FliS is a flagellar secretion chaperone, here from Clostridia. The site is a helical surface where hydrophobic side chains lie between charged ones, and the binder is a nanobody.

Target sequence: MNNSYRAYMQSQVMTAPKEKLVIMMYDGILRFARGAKEACLRNDIEEANRNLIKAQSIVGELMGSLNFEAGDIAKSLFLLYDYMHRRLIEANVKKDPEIIEEVCGMAAELKEAWQQSLKALKEAPTEADAGG

Starting nanobody: QVQLVESGGGLVQVGGSLRLSCVVSGSIAISLLMGWYRQAPGKRREMVADIYIVGITEYAGSVKGRFTISRDNAKKTSYLQMNNVKPEDTGVYYCRLINLLEYWGQGTQVTVSS

Structure prediction before any mutation:
């Protein structure tokens, strides 16, 4: 019985595709931002701060991972991520659940756009590369 | 299915004005960038104006001060206001949208006559 063959198969299963990683990062933003909104509404300042810092960190990672050789798409995403990052900082200073909800809306729309692009790639040849 | 529908093209006199519109037909999650490109006969398609979702605009040098791009994010519509048009502005104008994929309209003809 060859256990090395099984190890190869298990390592492939543990590796996520890049596009799934981006979707997981948007889900992370949504999770932490929603947790922060709930904490703000119950006046739990420490929990709100902790969650907003985690959400900001994920947005920062998205900004840092952009390939600007992808041109207009990368620039468009950078400008939106920069806005989201600044809004999360302001939300944390003010403990403002409405600013948090604004960023949640943007993250949800970005996730949906990413899912739409993956679906389009499976159903027809694509002329665009969403290198985001 | 997402489609971009241009309107407002046609014949315009030198020095005149024209307003192009581009409306998204179908469901689209987000419009990160909306833009206008043009192609004159025998030439390559060139950028005219871009507007990002956060409101930042960029223009080709040949149209700065004469053309203005704007967008209505709620309607997912972009507008190109063309003022003081010149003969070199003649061509087919294409709407462009980016939401991680790139979409193009079928184009609208603008003809500048003296």
């Amino acid at each position: 019985m060859n256990n090395s063959y099984r190890a190869y198969m298990q390592s492939q299963v543990m590796t996520a595709p890049k596009e799934k990683l981006v979707i997981m990062m948007y889900d992370g933003i949504l999770r932490f931002a929603r947790g922060a909104k709930e904490a703000c509404l119950r006046n739990d300042i420490e929990e709100a701060n902790r969650n907003l810092i985690k959400a900001q960190s994920i947005v920062g990672e998205l900004m840092g991972s952009l390939n600007f050789e992808a041109g207009d798409i990368a620039k468009s995403l950078f400008l939106l991520y920069d806005y989201m990052h600044r809004r999360l900082i302001e939300a944390n200073v003010k403990k403002d659940p409405e600013i948090i909800e604004e960023v949640c809306g943007m993250a949800a729309e970005l996730k949906e756009a990413w899912q739409q692009s993956l679906k389009a790639l499976k159903e027809a040849p694509t002329e665009a590369d969403a290198g985001g | 299915q997402v489609q971009l529908v241009e309107s407002g093209g046609g014949l315009v006199q030198v020095g005149g004005s024209l307003r192009l519109s581009c409306v998204v037909s179908g469901s689209i999650a987000i419009s990160l960038l909306m833009g206008w490109y043009r192609q004159a006969p025998g030439k390559r398609r060139e950028m005219v104006a871009d507007i990002y979702i956060v409101g930042i605009t960029e223009y080709a040098g040949s149209v700065k001060g004469r053309f203005t791009i704007s967008r209505d994010n709620a309607k997912k519509t972009s507008y190109l206001q063309m003022n003081n048009v010149k003969p070199e502005d003649t061509g087919v104008y294409y709407c462009r949208l980016i939401n991680l994929l790139e979409y193009w309209g079928q184009g609208t003809q603008v003809t500048v006559s003296s």

Numbering runs sequentially along each chain, not by an antibody scheme. Initially, CDR1 reaches from target Asp72 across to Ala113, CDR2 covers target Lys75 to Tyr83, and CDR3 meets target Asp72, Ile73, Leu77 and the region around Trp114. All structures and outcomes are computed, without experimental confirmation. Each variant is made from the best design so far, the template.

## Ile56Leu/Glu58Asp

The prediction for Ile56Leu/Glu58Asp is impaired binding. Leu56 still touches target Leu79, but the shorter Asp58 loses the salt bridge to target Lys75. A new hydrogen bond from binder Tyr52 to that lysine apparently cannot compensate.

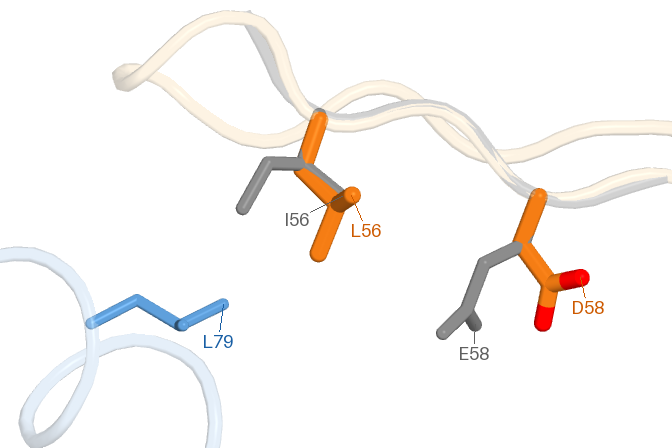
Ile56Leu/Glu58Asp near target Leu79, with the old binder laid onto the new pose, old side chains gray, new ones orange and target residues blue. Only one of the repeated predictions is pictured each time, with dashes for its possible hydrogen bonds; a bond that most other predictions lack is treated as absent in the text.

## Ala29Gly/Tyr52Asn

Ala29Gly/Tyr52Asn is predicted to fall far short of the template. Ala29 lay against target Glu112 and Ala113, and Tyr52 against target Lys75, Ser76 and Leu79. Both mutations remove packing surface, a plausible cause, but the variant cannot be placed reliably.

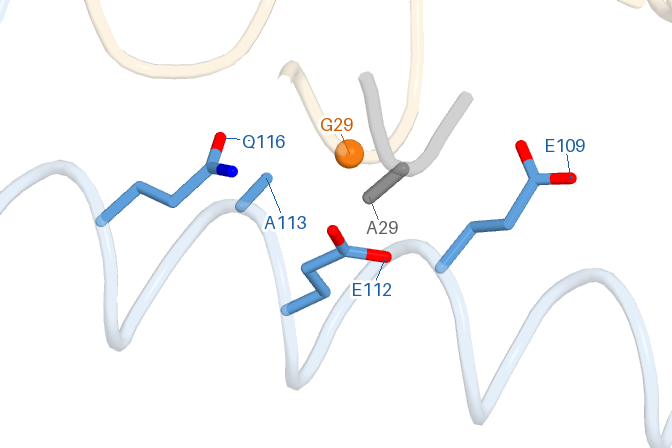
Ala29Gly beside target Glu109, Glu112, Ala113 and Gln116.

## Ala29Ser/Ile98Leu

The model says Ala29Ser/Ile98Leu strengthens the interface. Ser29 stays small while adding a hydrogen bond to the backbone of target Glu109. Leu98 keeps target Asp72 and Ile73 and reaches Tyr8, while the backbone of binder Leu100 gains hydrogen bonds to target Tyr8 and Ser117. Either mutation could be responsible, and both enter the template.

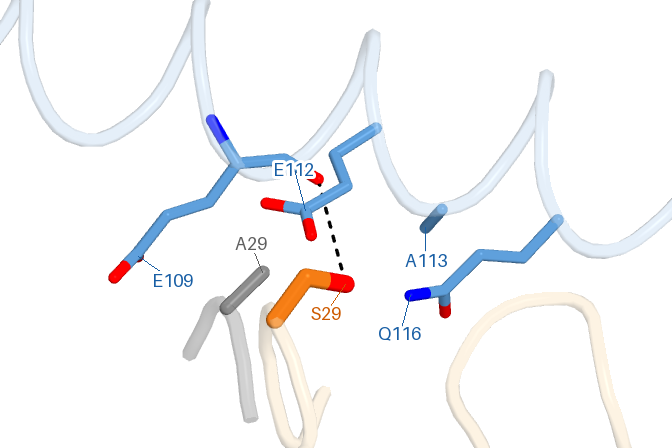
Ala29Ser beside target Glu109, Glu112, Ala113 and Gln116.

## Ile28Gly/Tyr52His

What Ile28Gly/Tyr52His produces is much weaker predicted binding. His52 hydrogen-bonds to target Ser76 and keeps Leu79 but leaves Lys75. Ile28 had no stable contact and Gly28 only grazes the target, yet glycine may loosen CDR1, since neighbouring Ser29 loses its packing against target Glu109.

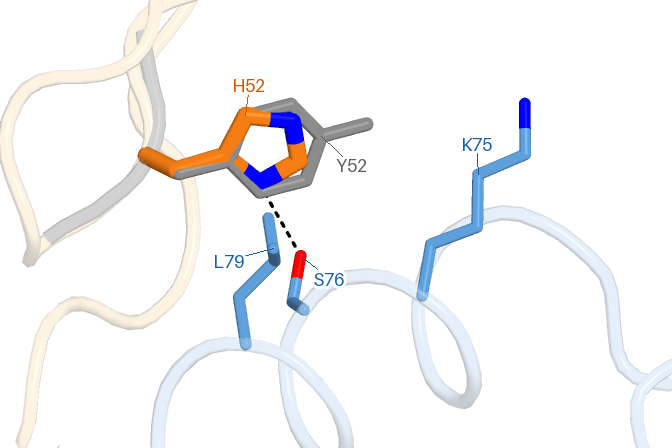
Tyr52His with target Lys75, Ser76 and Leu79.

## Ser29Ala/Leu33Ile

Ser29Ala/Leu33Ile is expected to leave the nanobody far less able to bind. Ala29 has no hydroxyl to offer the backbone of target Glu109. Ile33 adds target Ser76 to its Asp72 contact, but binder Leu98 comes away from that aspartate. The missing hydroxyl or isoleucine's branching near the backbone could each be costly.

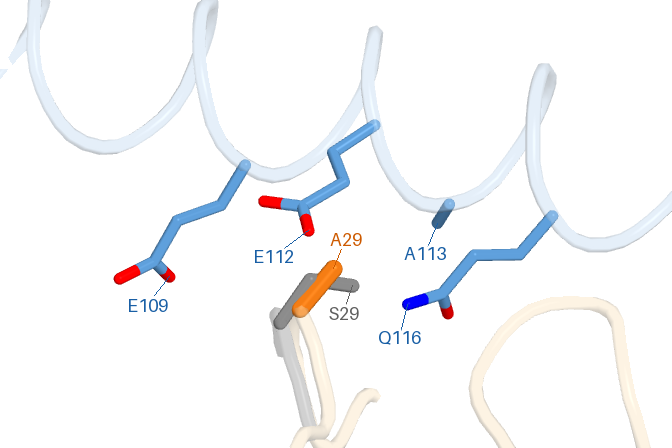
Ser29Ala beside target Glu109, Glu112, Ala113 and Gln116.

## Ile53Leu/Ile56Val

In this binder, Ile53Leu/Ile56Val leaves predicted binding about the same, and the template stays. Positions 53 and 56 keep their hydrophobic contacts with target Leu80 and Leu79, respectively. Binder Ser29 loses its hydrogen bond, and links to target Ser4 and Arg6 also go, suggesting that none of these is indispensable.

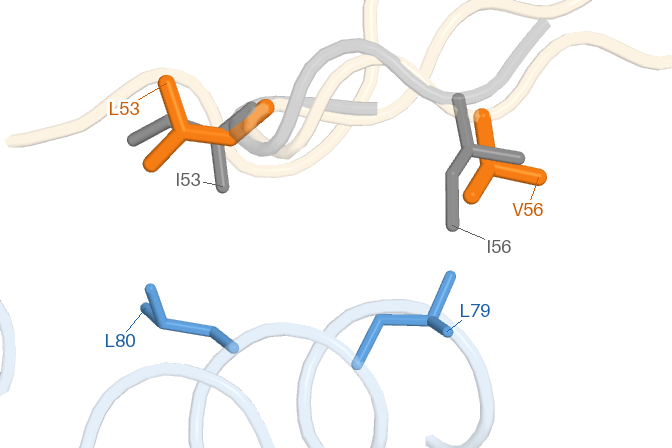
Ile53Leu/Ile56Val with target Leu79 and Leu80.

## Arg96Glu/Tyr103His

For Arg96Glu/Tyr103His, the model returns severely impaired binding. Arg96 formed a salt bridge with target Asp72, and Tyr103 rested on target Tyr5. Glutamate would face a like charge, so repulsion is a reasonable guess, although no dependable pose emerges to check it against.

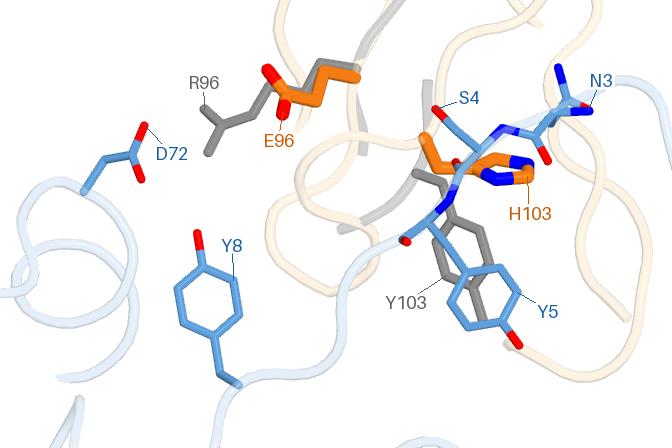
Arg96Glu/Tyr103His laid onto the earlier design's pose, near target Tyr5, Tyr8 and Asp72.

## Tyr52His/Leu100Phe

Tyr52His/Leu100Phe outperforms the template in predicted binding. Phe100 retains target Leu77, Ala113 and Trp114 and trades Ile73 for Leu110. The ring may fill this hydrophobic patch better, offsetting lost links to target Ser117 and the target's N-terminal segment. His52 keeps the tyrosine's partners and hydrogen-bonds to target Ser76, while binder Ser29 gains a bond to the backbone of target Ala113. Both mutations are carried forward, their shares unresolved.

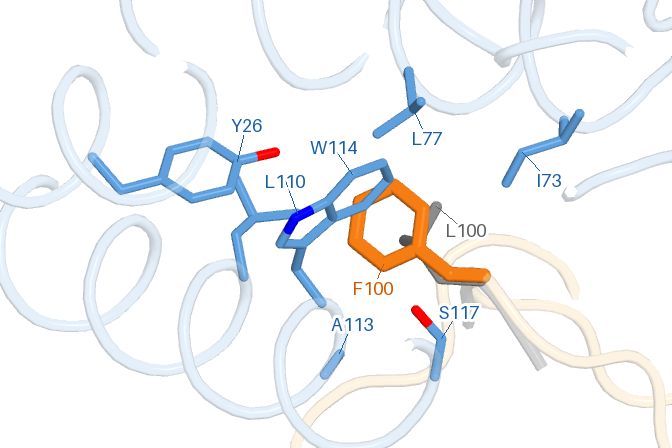
Leu100Phe among target Tyr26, Ile73, Leu77, Leu110, Ala113, Trp114 and Ser117.

## Ile28Gly/Ile53Leu

According to the model, Ile28Gly/Ile53Leu weakens the interface. Leu53 still meets target Leu80, but Gly28 makes only glancing contact, and binder Ser29 loses its hold on target Glu109 and Glu112 as binder Ser27 bonds to target Gln116. Since Leu53 was tolerated earlier, glycine's flexibility is the likelier cause.

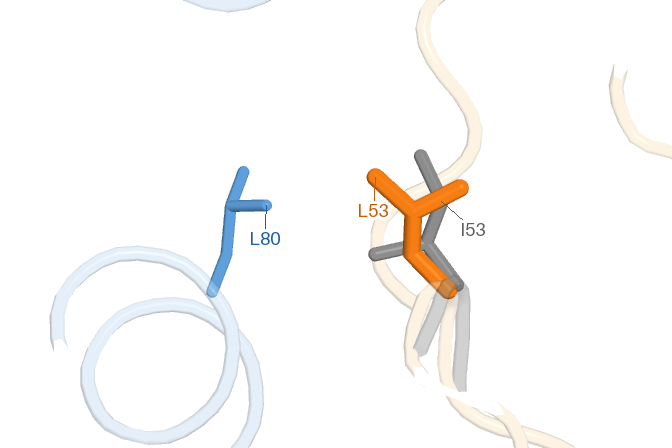
Ile53Leu against target Leu80.

## Ile53Val/Asn99Met

Ile53Val/Asn99Met yields much weaker computed binding. Val53 keeps target Leu80, and Met99 settles against target Ala113, which asparagine only brushed. Binder Ile30 loses target Leu110, perhaps through crowding, but the contacts hardly explain so large a drop.

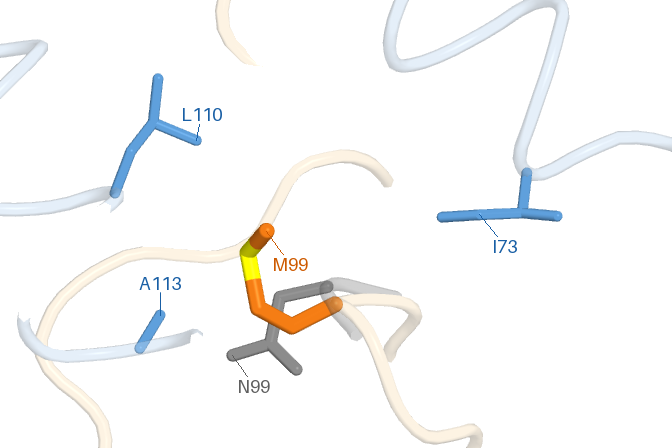
Asn99Met near target Ile73, Leu110 and Ala113.

## Ser29Ala/Leu33His

The Ser29Ala/Leu33His variant is expected to bind far less well. Ala29 gives up hydrogen bonds to target Glu109 and Ala113, though its backbone finds Gln116. His33 leaves target Asp72 and bonds to Ser76, while binder His52 shifts to that serine's backbone and loses target Lys75. The two histidines may be competing for one partner.

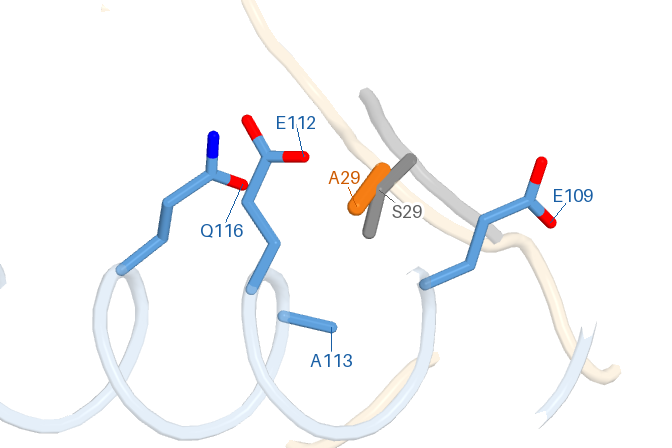
Ser29Ala with target Glu109, Glu112, Ala113 and Gln116.

## Leu98Val/Phe100Ile

Here Leu98Val/Phe100Ile sharply reduces predicted binding. Val98 keeps target Ile73 but loses Asp72, and Ile100 exchanges target Leu77 and Leu110 for Ile73 and Ser117. These smaller, beta-branched residues probably lack the reach to fill the surface.

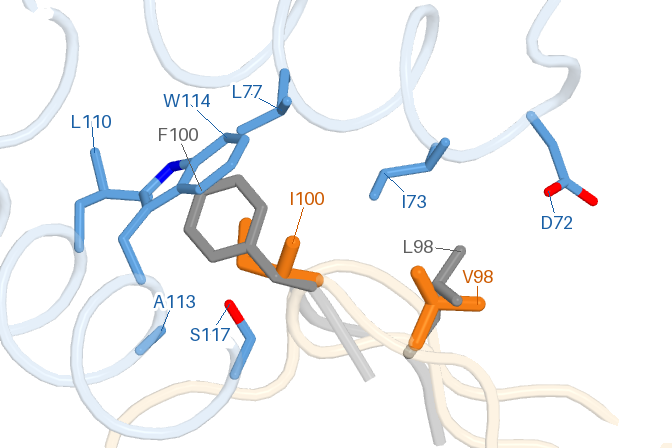
Leu98Val/Phe100Ile with target Asp72, Ile73, Leu77, Leu110 and Trp114.

## Leu33Ile/Phe100Leu

The model's verdict on Leu33Ile/Phe100Leu is greatly impaired binding. Ile33 moves from target Asp72 to Ser76, and Leu100 loses target Leu77, Leu110 and Ala113. In CDR2, His52 loses its hydrogen bond and Val54 leaves target Leu79, so the damage seems spread across the loops.

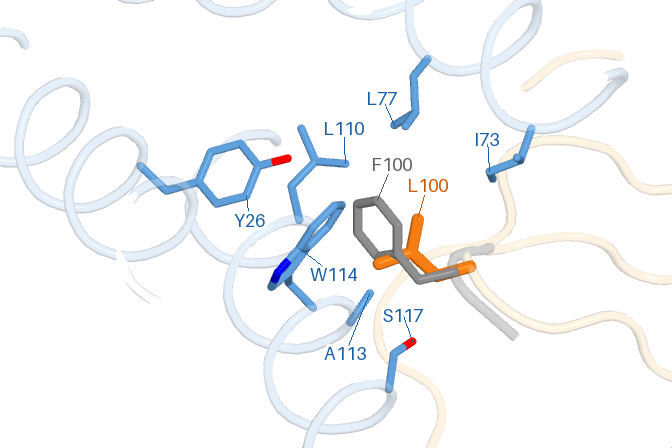
Phe100Leu among target Ile73, Leu77, Leu110, Ala113 and Trp114.

## His52Tyr/Ile56Met

Set against the template, His52Tyr/Ile56Met comes out ahead in predicted binding. Tyr52 covers target Lys75, Ser76 and Leu79 without histidine's hydrogen bond, and Met56 touches target Leu79 as isoleucine did. No new partner explains the gain, though a larger ring and a flexible methionine may fit more closely. Both join the template.

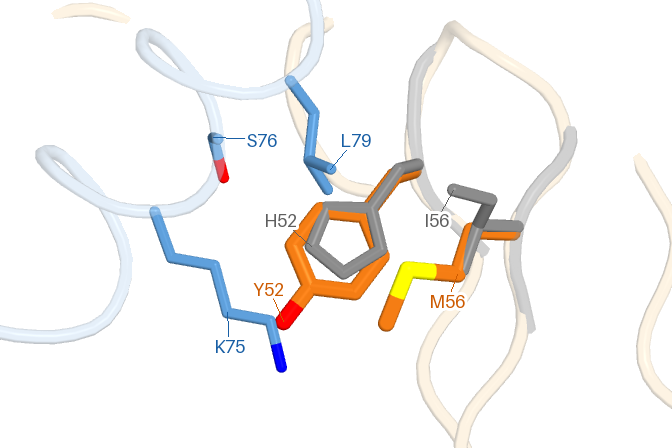
His52Tyr/Ile56Met with target Lys75, Ser76 and Leu79.

## Phe100Leu/Leu101Ala

The model says Phe100Leu/Leu101Ala weakens the interface substantially. Leu100 picks up target Ile73 and Ser117 but again misses Leu110, which only phenylalanine has reached from this position. Ala101 seems too short to keep leucine's contact with target Ser117, and either loss could matter.

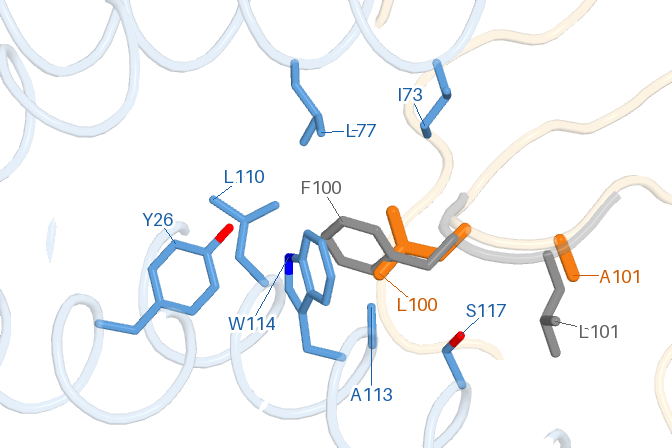
Phe100Leu/Leu101Ala near target Ile73, Leu77, Leu110, Trp114 and Ser117.

## Leu32Phe/Glu58Gln

What Leu32Phe/Glu58Gln gives is far weaker modelled binding. Phe32 adds target Leu80 and Leu110 to Ser76 and Leu77, while Gln58 reduces the salt bridge with target Lys75 to a hydrogen bond. The ring may crowd the interface despite its extra contacts, or the lost charge may dominate.

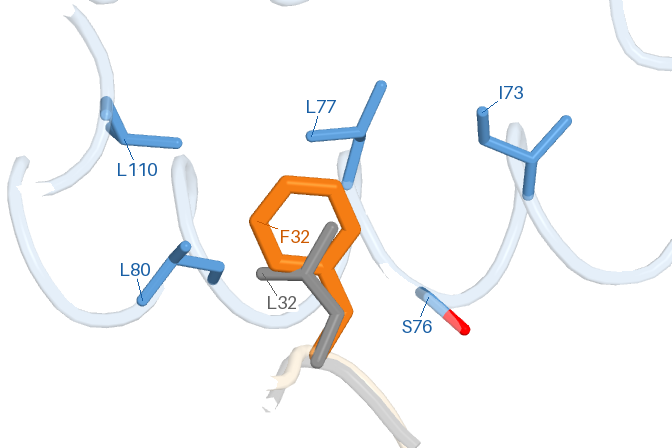
Leu32Phe among target Ile73, Ser76, Leu77, Leu80 and Leu110.

## Ser29Ala/Leu33Ile on the current template

Ser29Ala/Leu33Ile is again expected to leave the nanobody much less able to bind. Ala29 loses the hydrogen bonds to the backbone of target Glu109 and Ala113, Ile33 adds target Ser76, and binder Val54 leaves target Tyr83. The repeat reinforces the earlier result without separating the two mutations.

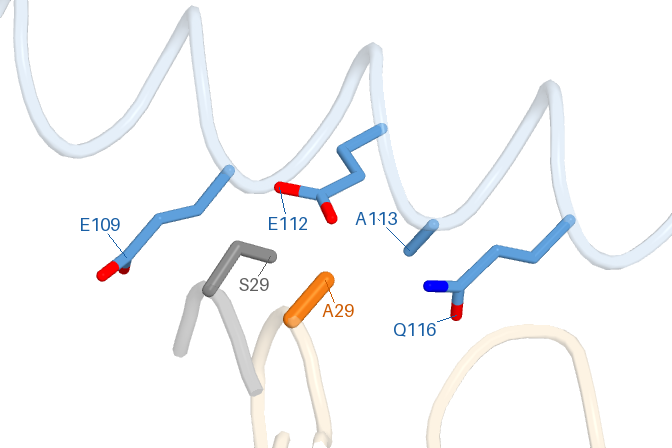
Ser29Ala near target Glu109, Glu112, Ala113 and Gln116.

## What FliS wants from a binder

The best design is the template established by His52Tyr/Ile56Met. It differs from the start by Ala29Ser/Ile56Met/Ile98Leu/Leu100Phe and is predicted to bind far better, with a confidently modelled interface.

Final nanobody: QVQLVESGGGLVQVGGSLRLSCVVSGSISISLLMGWYRQAPGKRREMVADIYIVGMTEYAGSVKGRFTISRDNAKKTSYLQMNNVKPEDTGVYYCRLLNFLEYWGQGTQVTVSS

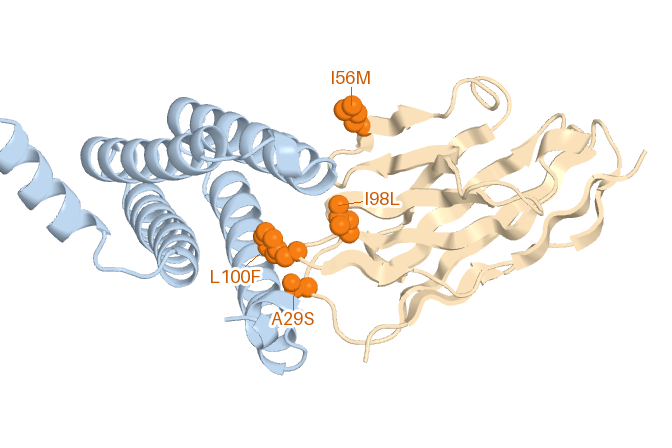
The final complex, with the target pale blue, the binder pale orange and side chains that differ from the start as orange spheres.

Because mutations came in pairs, preferences at single positions are inferences. The predictions favor a hydrophobic centre, with aromatic Phe100 against target Leu77, Leu110, Ala113 and Trp114, supported by binder Ile30 and leucines at 32, 33, 98 and 101. In CDR2 they favor Tyr52 with Met56 over target Leu79, with some aliphatic latitude at 53 and 56. Around the edge they favor a small hydroxyl at binder position 29, facing the target backbone, and complementary charges: binder Glu58 for target Lys75, and binder Arg96 for target Asp72.

The predictions argue against breaking those salt bridges, putting glycine at binder position 28 or 29, replacing Leu33, or shrinking the hydrophobic side chains of CDR3. Added bulk is no general remedy, since the variants carrying Phe32 or Met99 gain contacts yet are predicted to bind much worse.